Mutating a minibinder against a DUF2750 protein

The target is a DUF2750 domain-containing protein from Chromatiaceae, and the sequence used may be a single domain of it. The site is largely helical and rich in acidic side chains, with a small contribution from strand and loop residues.

Target sequence: MSAPLSASELSGVFSQPAPDRYTFFLTEATLQDKVWTLKGAGGFVTFSDEEGRDCFPFWPAPEFAEALANDDWSDCEAEPLALAVFMERWLTGMTRDGRLVAVFPAPDGSCIVMDPQTLLQDLEEERNQPD

Starting binder, 90 residues: SKKRLIFLLYQKIKNRARLFMPKHPEKFEEFVAEMKEILPKALDGKYEEVRRELMELVEKYGGVNPEGYEDFKKDMEELIAKKIEKIKNN

The two are predicted to dock like this:
């Protein structure tokens, strides 16, 4: 259980390079046993990559997702997914459907975008680590 | 613990290598495999050997993305030096 993040704490994490935010995401998702996305009236948020493929964004805490709920996403709210549901149902379904995951997008638009199977394997590695 | 710190370094190196060679998954997998042979030596106190071999590994794959190599090398050198010191002092 943690207190809500301050604006300076959010900015500090968002300013990290995408590979470090990716490591942060893996650690927090495993520790908190959940991930967060954004959901509006039309469903879960996506955006297209340069090749037209659907990218689904995910964040390690609701405050990060909420920081991205602006402009086109201003009517969206942070939605939790249990880590097991995310790994077993979402990542496997997106792999089947040829969709991509965008891990921990920052306000500057940067993030790691990858195949869901790669994220699944990395989450499995994180869960299996020694203390 | 030293094991946890070594795993975190592994993750940070892996993620940077993934970004450095996004169109060469076979080279990326080779890089990761070699890194997995190097990093455990830090548990044996072979810190200078690990630092040197990781930078040799970075250099070995530099030709995969020549335009990005200078930034990749600088970033990796700073990361590895900082984290090896942290592991050594834990």
């Amino acid at each position: 259980m943690s207190a809500p993040l301050s604006a300076s704490e959010l900015s500090g994490v968002f300013s990290q390079p995408a590979p470090d935010r990716y490591t942060f995401f893996l650690t927090e998702a495993t520790l908190q046993d959940k991930v967060w996305t954004l959901k509006g009236a039309g469903g879960f948020v996506t955006f297209s990559d340069e090749e037209g493929r659907d990218c689904f964004p995910f964040w390690p805490a609701p405050e990060f997702a909420e920081a991205l709920a602006n402009d086109d996403w201003s009517d969206c709210e942070a939605e939790p997914l249990a880590l097991a549901v995310f790994m077993e149902r979402w990542l496997t379904g997106m792999t089947r459907d040829g969709r991509l995951v965008a891990v921990f997008p920052a306000p500057d638009g940067s993030c790691i975008v990858m195949d869901p199977q790669t994220l699944l394997q990395d989450l499995e590695e994180e869960r299996n680590q020694p203390d | 613990s030293k094991k946890r710190l070594i795993f975190l370094l592994y993750q940070k190196i892996k993620n940077r290598a993934r970004l450095f060679m996004p169109k060469h998954p076979e080279k990326f997998e080779e890089f990761v495999a070699e890194m997995k042979e190097i990093l455990p030596k830090a548990l044996d106190g072979k810190y200078e050997e690990v630092r040197r071999e990781l930078m040799e590994l970075v250099e070995k794959y530099g030709g995969v993305n020549p335009e990005g190599y200078e930034d990749f090398k600088k970033d990796m050198e700073e990361l590895i030096a900082k984290k090896i010191e942290k592991i050594k002092n834990n």

All structures and binding outcomes here come from computation, and none has been measured at the bench.

One stretch of the target's site holds Pro19, Asp20, Tyr22, Thr23, Leu26 and Thr27, and another holds Thr118, Asp122, Glu125 and Glu126. Ile112 and Met114 lie in strand, and Gln129 in a loop. The binder meets this surface with its first helix. Every mutation below is in the binder, and each design is made from and compared with the reference, the best design up to that point.

1. Arg4Asn with Lys12Ala gives weaker predicted binding. In the starting design, Arg4 forms a salt bridge with the target's Glu126, and Lys12 with its Asp20. Neither replacement is charged, so lost attraction is a plausible cause, but the variant cannot be placed reliably and the two effects cannot be separated.

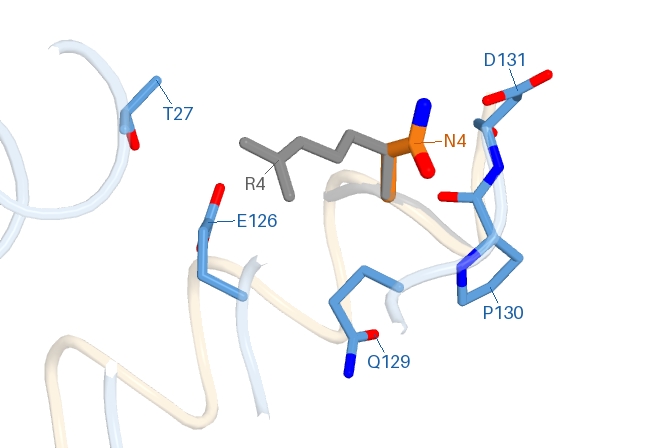
Arg4Asn, overlaid on the reference pose near Glu126 and Gln129, with the old side chain gray, the new one orange and target residues blue. In every panel, a dashed line is a polar contact in that particular model; the text counts only contacts that most of the models share.

2. Predicted binding is weaker with Arg4Lys and Lys14Gln. Lysine keeps the charge at position 4, though with less reach, while glutamine removes the charge that Lys14 sets between the target's Asp122 and Glu125. The pose is uncertain, and either mutation could be responsible.

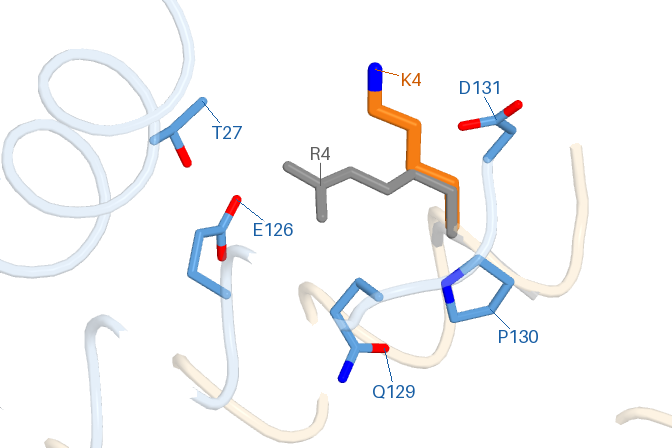
Arg4Lys, overlaid on the reference pose near the target's Glu126 and Gln129.

3. Phe7Trp weakens predicted binding. Phe7 rests against the target's Glu126 and Gln129, whose side chains offer a ring some aliphatic surface. The larger indole may fit there poorly, although no dependable pose emerges to show it.

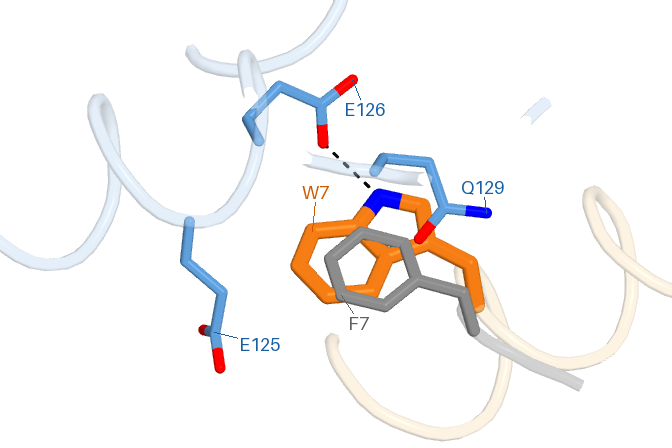
Phe7Trp beside the target's Glu125, Glu126 and Gln129.

4. Combining Phe7Trp with Arg18Phe also makes predicted binding weaker, and leaves the docking unsettled. Phenylalanine cannot replace the salt bridge from Arg18 to the target's Asp122. Since Trp7 is unfavorable alone, however, this says little about position 18.

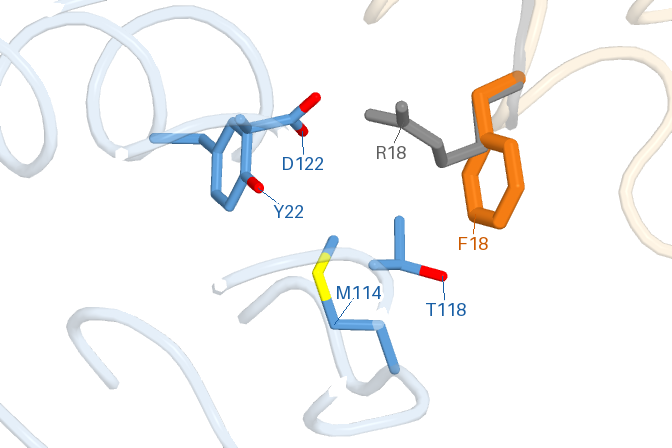
Arg18Phe, overlaid on the reference pose near the target's Tyr22, Met114, Thr118 and Asp122.

5. With Lys14Tyr, predicted binding is weaker. Lysine's flexible chain and positive tip suit the adjacent carboxylates of the target's Asp122 and Glu125, whereas tyrosine is bulky and neutral. The new contacts are unresolved, but this single mutation suggests that the charge matters.

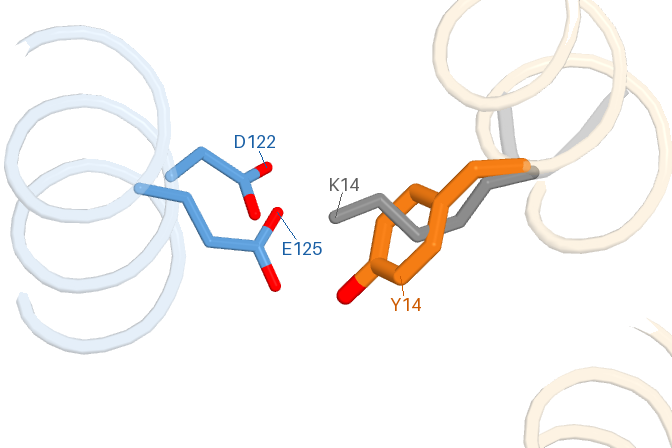
Lys14Tyr, overlaid on the reference pose beside the target's Asp122 and Glu125.

6. Phe7Ile and Arg18Lys together yield weaker predicted binding, with no trustworthy pose. Isoleucine stays hydrophobic but lacks the flat face that lay on the target's Glu126 and Gln129. Lysine stays positive but lacks arginine's broad grip on Asp122. Either loss might matter.

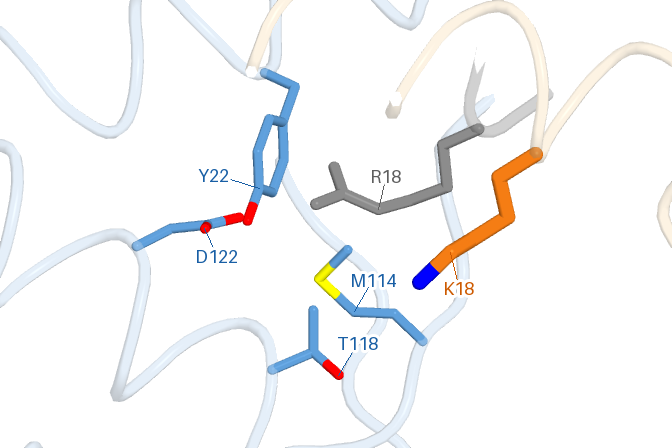
Arg18Lys near the target's Tyr22, Met114, Thr118 and Asp122.

7. Asn15Lys is predicted to bind more weakly. Asn15 nestles against the target's Pro19 and Tyr22, hydrogen bonding to the Pro19 backbone and to Thr23. A long, charged side chain probably suits this uncharged spot badly, though its placement is unclear.

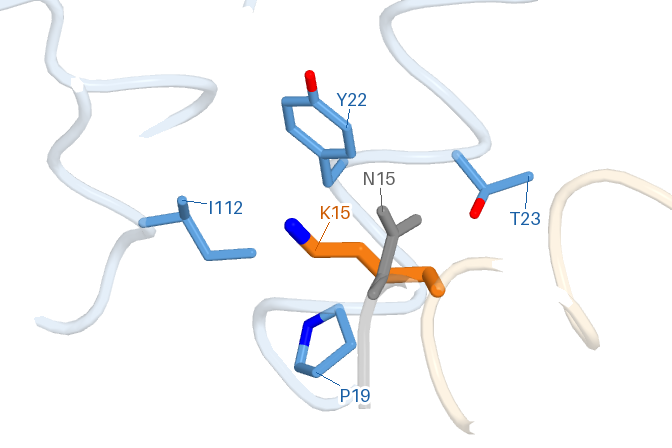
Asn15Lys among the target's Pro19, Tyr22, Thr23 and Ile112.

8. Gln11Leu with Tyr47Phe gives stronger predicted binding. Gln11 only grazes the target's Thr23, Leu26 and Glu126, whereas leucine settles against Thr23 and Leu26, a sensible nonpolar match. Position 47, in the third helix, has no consistent target contact in either form. The binder's Lys36 also gains a salt bridge to the target's Glu125, while Asn15 loses its hold on Pro19. Leu11 is the likelier contributor, but is not tested alone. Both mutations enter the reference.

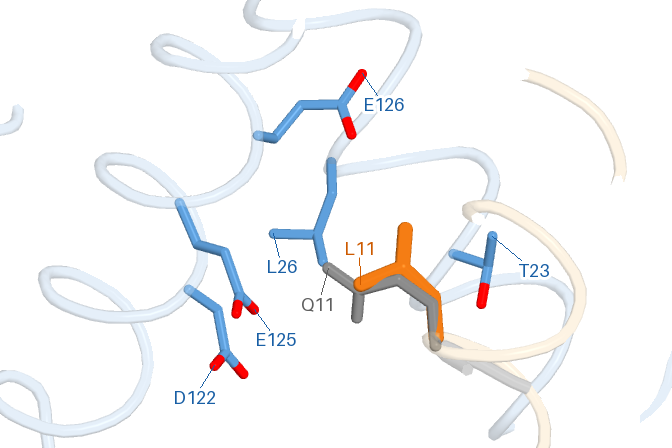
Gln11Leu with the target's Thr23, Leu26, Asp122, Glu125 and Glu126.

9. Arg4Leu plus Lys14Met makes predicted binding much weaker, and the pose becomes unreliable. Nonpolar side chains replace the charges that paired with the target's Glu126, Asp122 and Glu125. This agrees with the earlier hints that the acidic stretch needs positive partners.

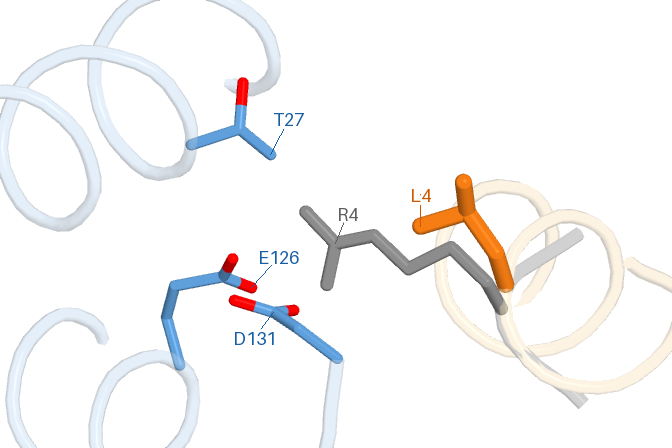
Arg4Leu, overlaid on the reference pose near the target's Thr27, Glu126 and Asp131.

10. For Leu19Glu with Ala42Leu, predicted binding is far weaker. The binder's Leu19 covers the target's Pro19 and Ile112, nonpolar neighbors for which a carboxylate is a poor partner. Ala42, in the second helix, has no regular target contact, but enlarging it could disturb the fold. Without a credible pose, both explanations remain open.

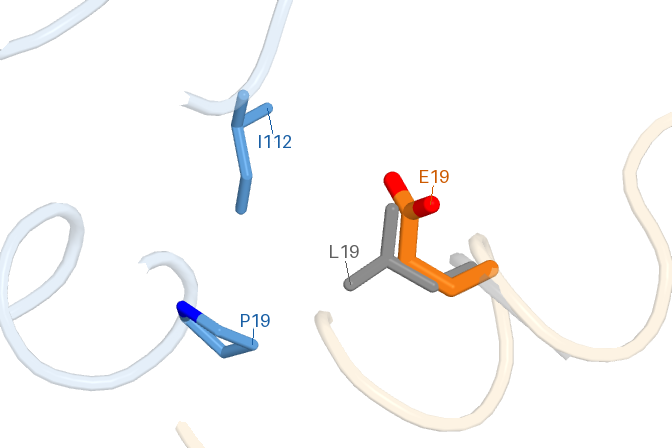
Leu19Glu beside the target's Pro19 and Ile112.

11. Phe7Thr and Arg18Trp sharply weaken predicted binding. In the present reference, Phe7 spans the target's Glu125, Glu126 and Gln129, and Arg18 leans on Thr118 while pairing with Asp122. Threonine offers much less surface and tryptophan no charge, which may be why the variant finds no convincing position.

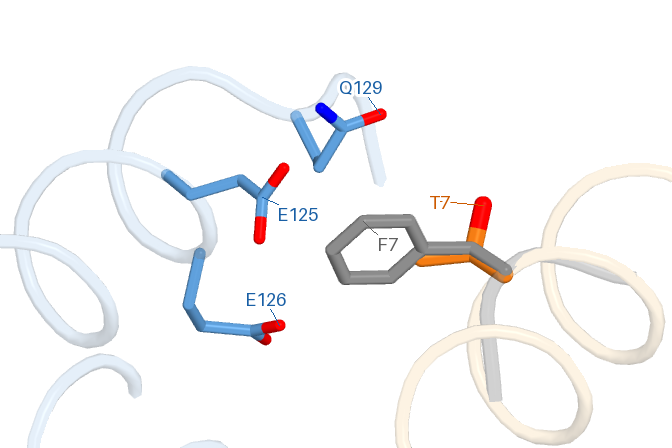
Phe7Thr, overlaid on the reference pose beside the target's Glu125, Glu126 and Gln129.

12. Phe7Tyr with Leu11Ala is much weaker in predicted binding, and its pose is doubtful. Tyrosine adds a hydroxyl to the ring lying on the target's Glu125, Glu126 and Gln129, while alanine is probably too short to cover Thr23 and Leu26. The pair cannot tell us whether tyrosine alone is tolerated.

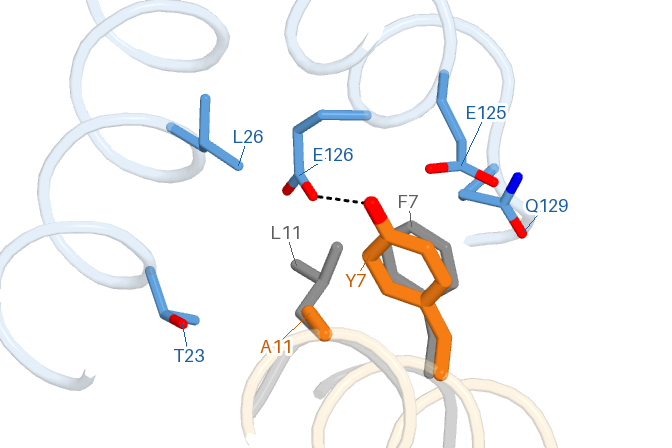
Phe7Tyr and Leu11Ala with the target's Thr23, Leu26, Glu125, Glu126 and Gln129.

13. Lys83Glu strengthens predicted binding. This fourth-helix position makes no lasting target contact as either residue. Elsewhere, the binder's Lys12 and Lys36 lose their salt bridges to the target's Asp20 and Glu125, so the contacts do not explain the gain. An effect on the binder's own fold is conceivable. Glu83 is carried forward.

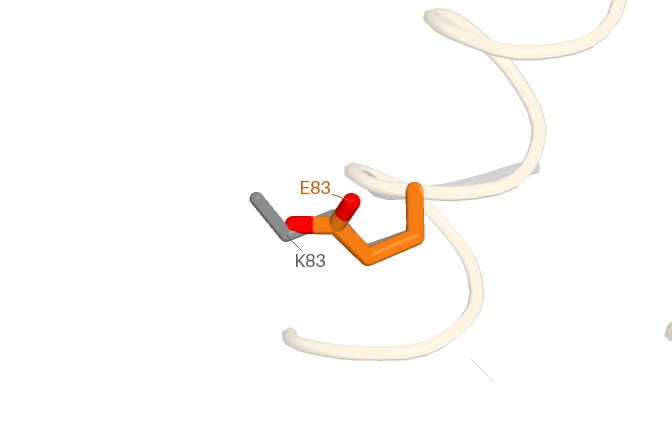
Lys83Glu, with no target residue near enough to draw.

14. Predicted binding is far weaker with Phe7Thr and Leu8Gln. The ring against the target's Glu125, Glu126 and Gln129 is removed again, and Leu8, which just brushes Thr23 and Thr27, becomes polar. No firm pose results. Thr7 is shared with design 11, making it the more obvious suspect.

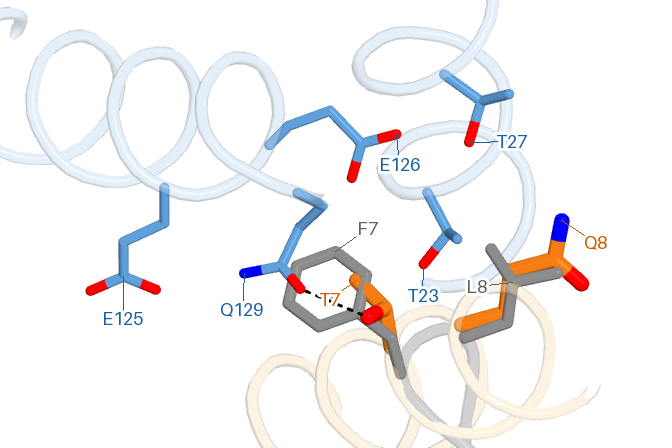
Phe7Thr and Leu8Gln with the target's Thr23, Thr27, Glu125, Glu126 and Gln129.

15. Leu8Ile with Asn15Val gives much stronger predicted binding. Ile8 skims the target's Thr23 and Thr27 just as leucine did. Val15 sits against the target's Pro19 and Tyr22, as Asn15 does in the current reference, while the binder's Leu19 loses contact with Pro19. A compact nonpolar residue may suit those rings better than an amide or the lysine tried earlier. Still, the contacts change little, and neither mutation is isolated. This becomes the reference.

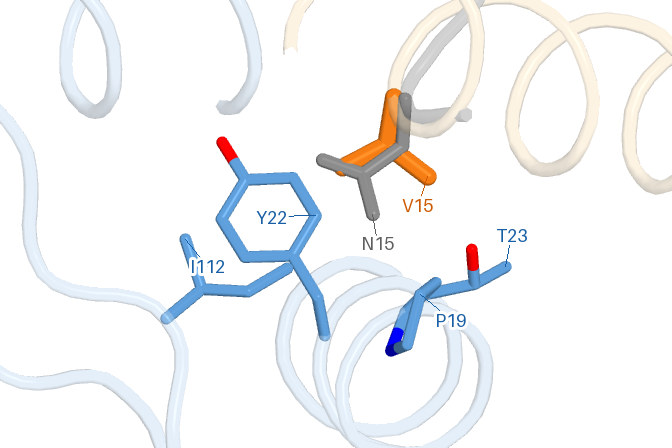
Asn15Val among the target's Pro19, Tyr22, Thr23 and Ile112.

16. Arg4Leu and Tyr10Arg leave predicted binding much weaker. Leu4 no longer engages the target, giving up the salt bridge to Glu126. Tyr10 lay against the target's Glu125 and hydrogen bonded to it, and arginine forms a salt bridge there instead. That new pairing apparently cannot make up for what the two mutations remove.

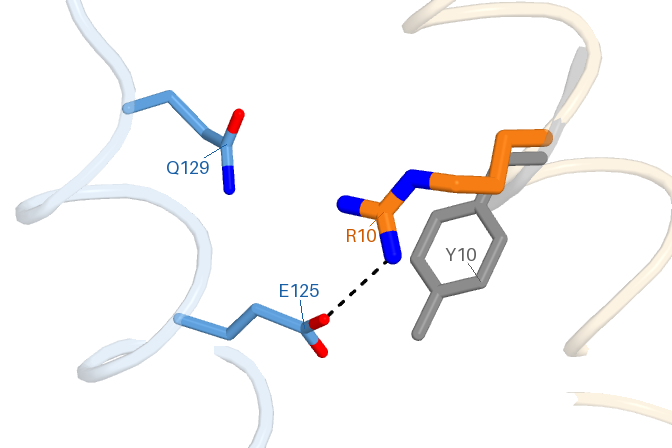
Tyr10Arg beside the target's Glu125 and Gln129.

17. With Tyr10Ile and Leu19Val, predicted binding is again far weaker. Ile10 keeps neither the hydrogen bond nor the packing with the target's Glu125, and the binder's Phe7 also loses that residue. The shorter Val19 scarcely reaches the target's Ile112, although Val15 now contacts it. Both shortened side chains plausibly contribute.

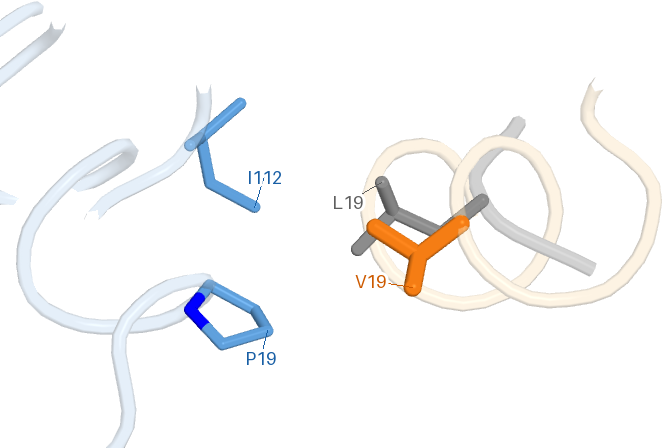
Leu19Val near the target's Pro19 and Ile112.

18. Pro22Ala leaves predicted binding essentially unchanged. This binder loop position has no persistent contact with the target as proline or alanine, consistent with the neutral result. The reference keeps proline.

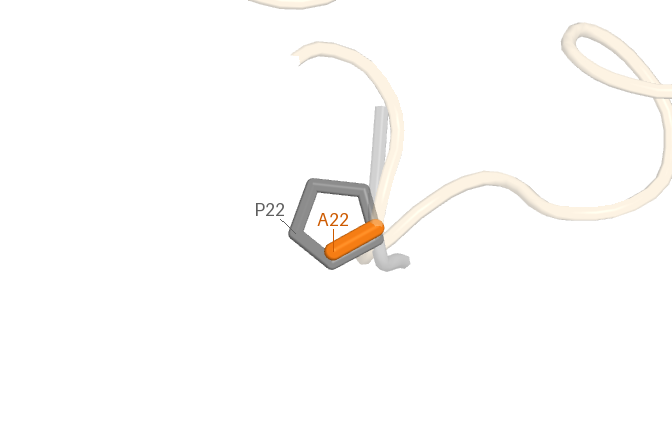
Pro22Ala, with no target residue within drawing range.

The best design overall is design 15, which carries Leu8Ile, Gln11Leu, Asn15Val, Tyr47Phe and Lys83Glu. Its predicted binding is much stronger than that of the start, and its interface is modelled with confidence. In that model Lys36 again pairs with the target's Glu125, and Lys12 rests on Thr23.

Final sequence: SKKRLIFILYLKIKVRARLFMPKHPEKFEEFVAEMKEILPKALDGKFEEVRRELMELVEKYGGVNPEGYEDFKKDMEELIAKEIEKIKNN

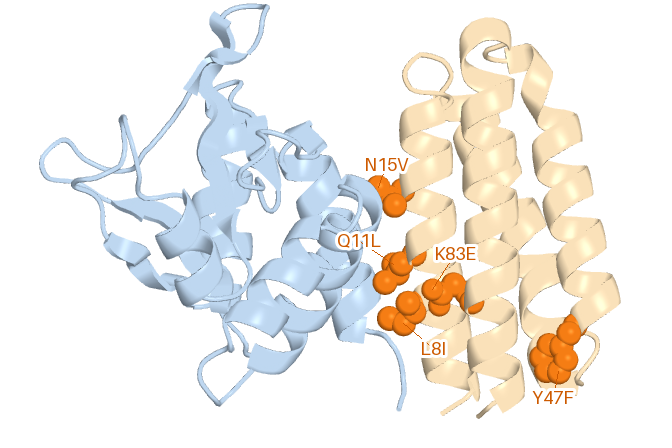
The final complex, with the target pale blue, the binder pale orange and side chains that differ from the start as orange spheres.

For this target, the predictions favor a helix that presents both positive and nonpolar side chains. The binder's Arg4 pairs with the target's Glu126, Lys14 with Asp122 and Glu125, Arg18 with Asp122, and the unmutated Arg16 with Asp20. Along the same acidic stretch that Arg4 and Lys14 engage, the favored rings are Phe7, lying across the target's Glu125, Glu126 and Gln129, and Tyr10, hydrogen bonding to Glu125.

The target's uncharged patch appears to prefer aliphatic residues of matching size: leucine at binder position 11 for Thr23 and Leu26, valine at 15 for Pro19 and Tyr22, and leucine at 19 for Ile112. Ile8, Phe47 and Glu83 accompany gains that their contacts do not explain.

The clearest things to avoid, each predicted to weaken binding by itself, are tryptophan at binder position 7, tyrosine at 14 and lysine at 15. Paired mutations also argue, less directly, against neutralizing positions 4 or 18, removing the rings at 7 or 10, shrinking 11 or 19, and placing an acid at 19.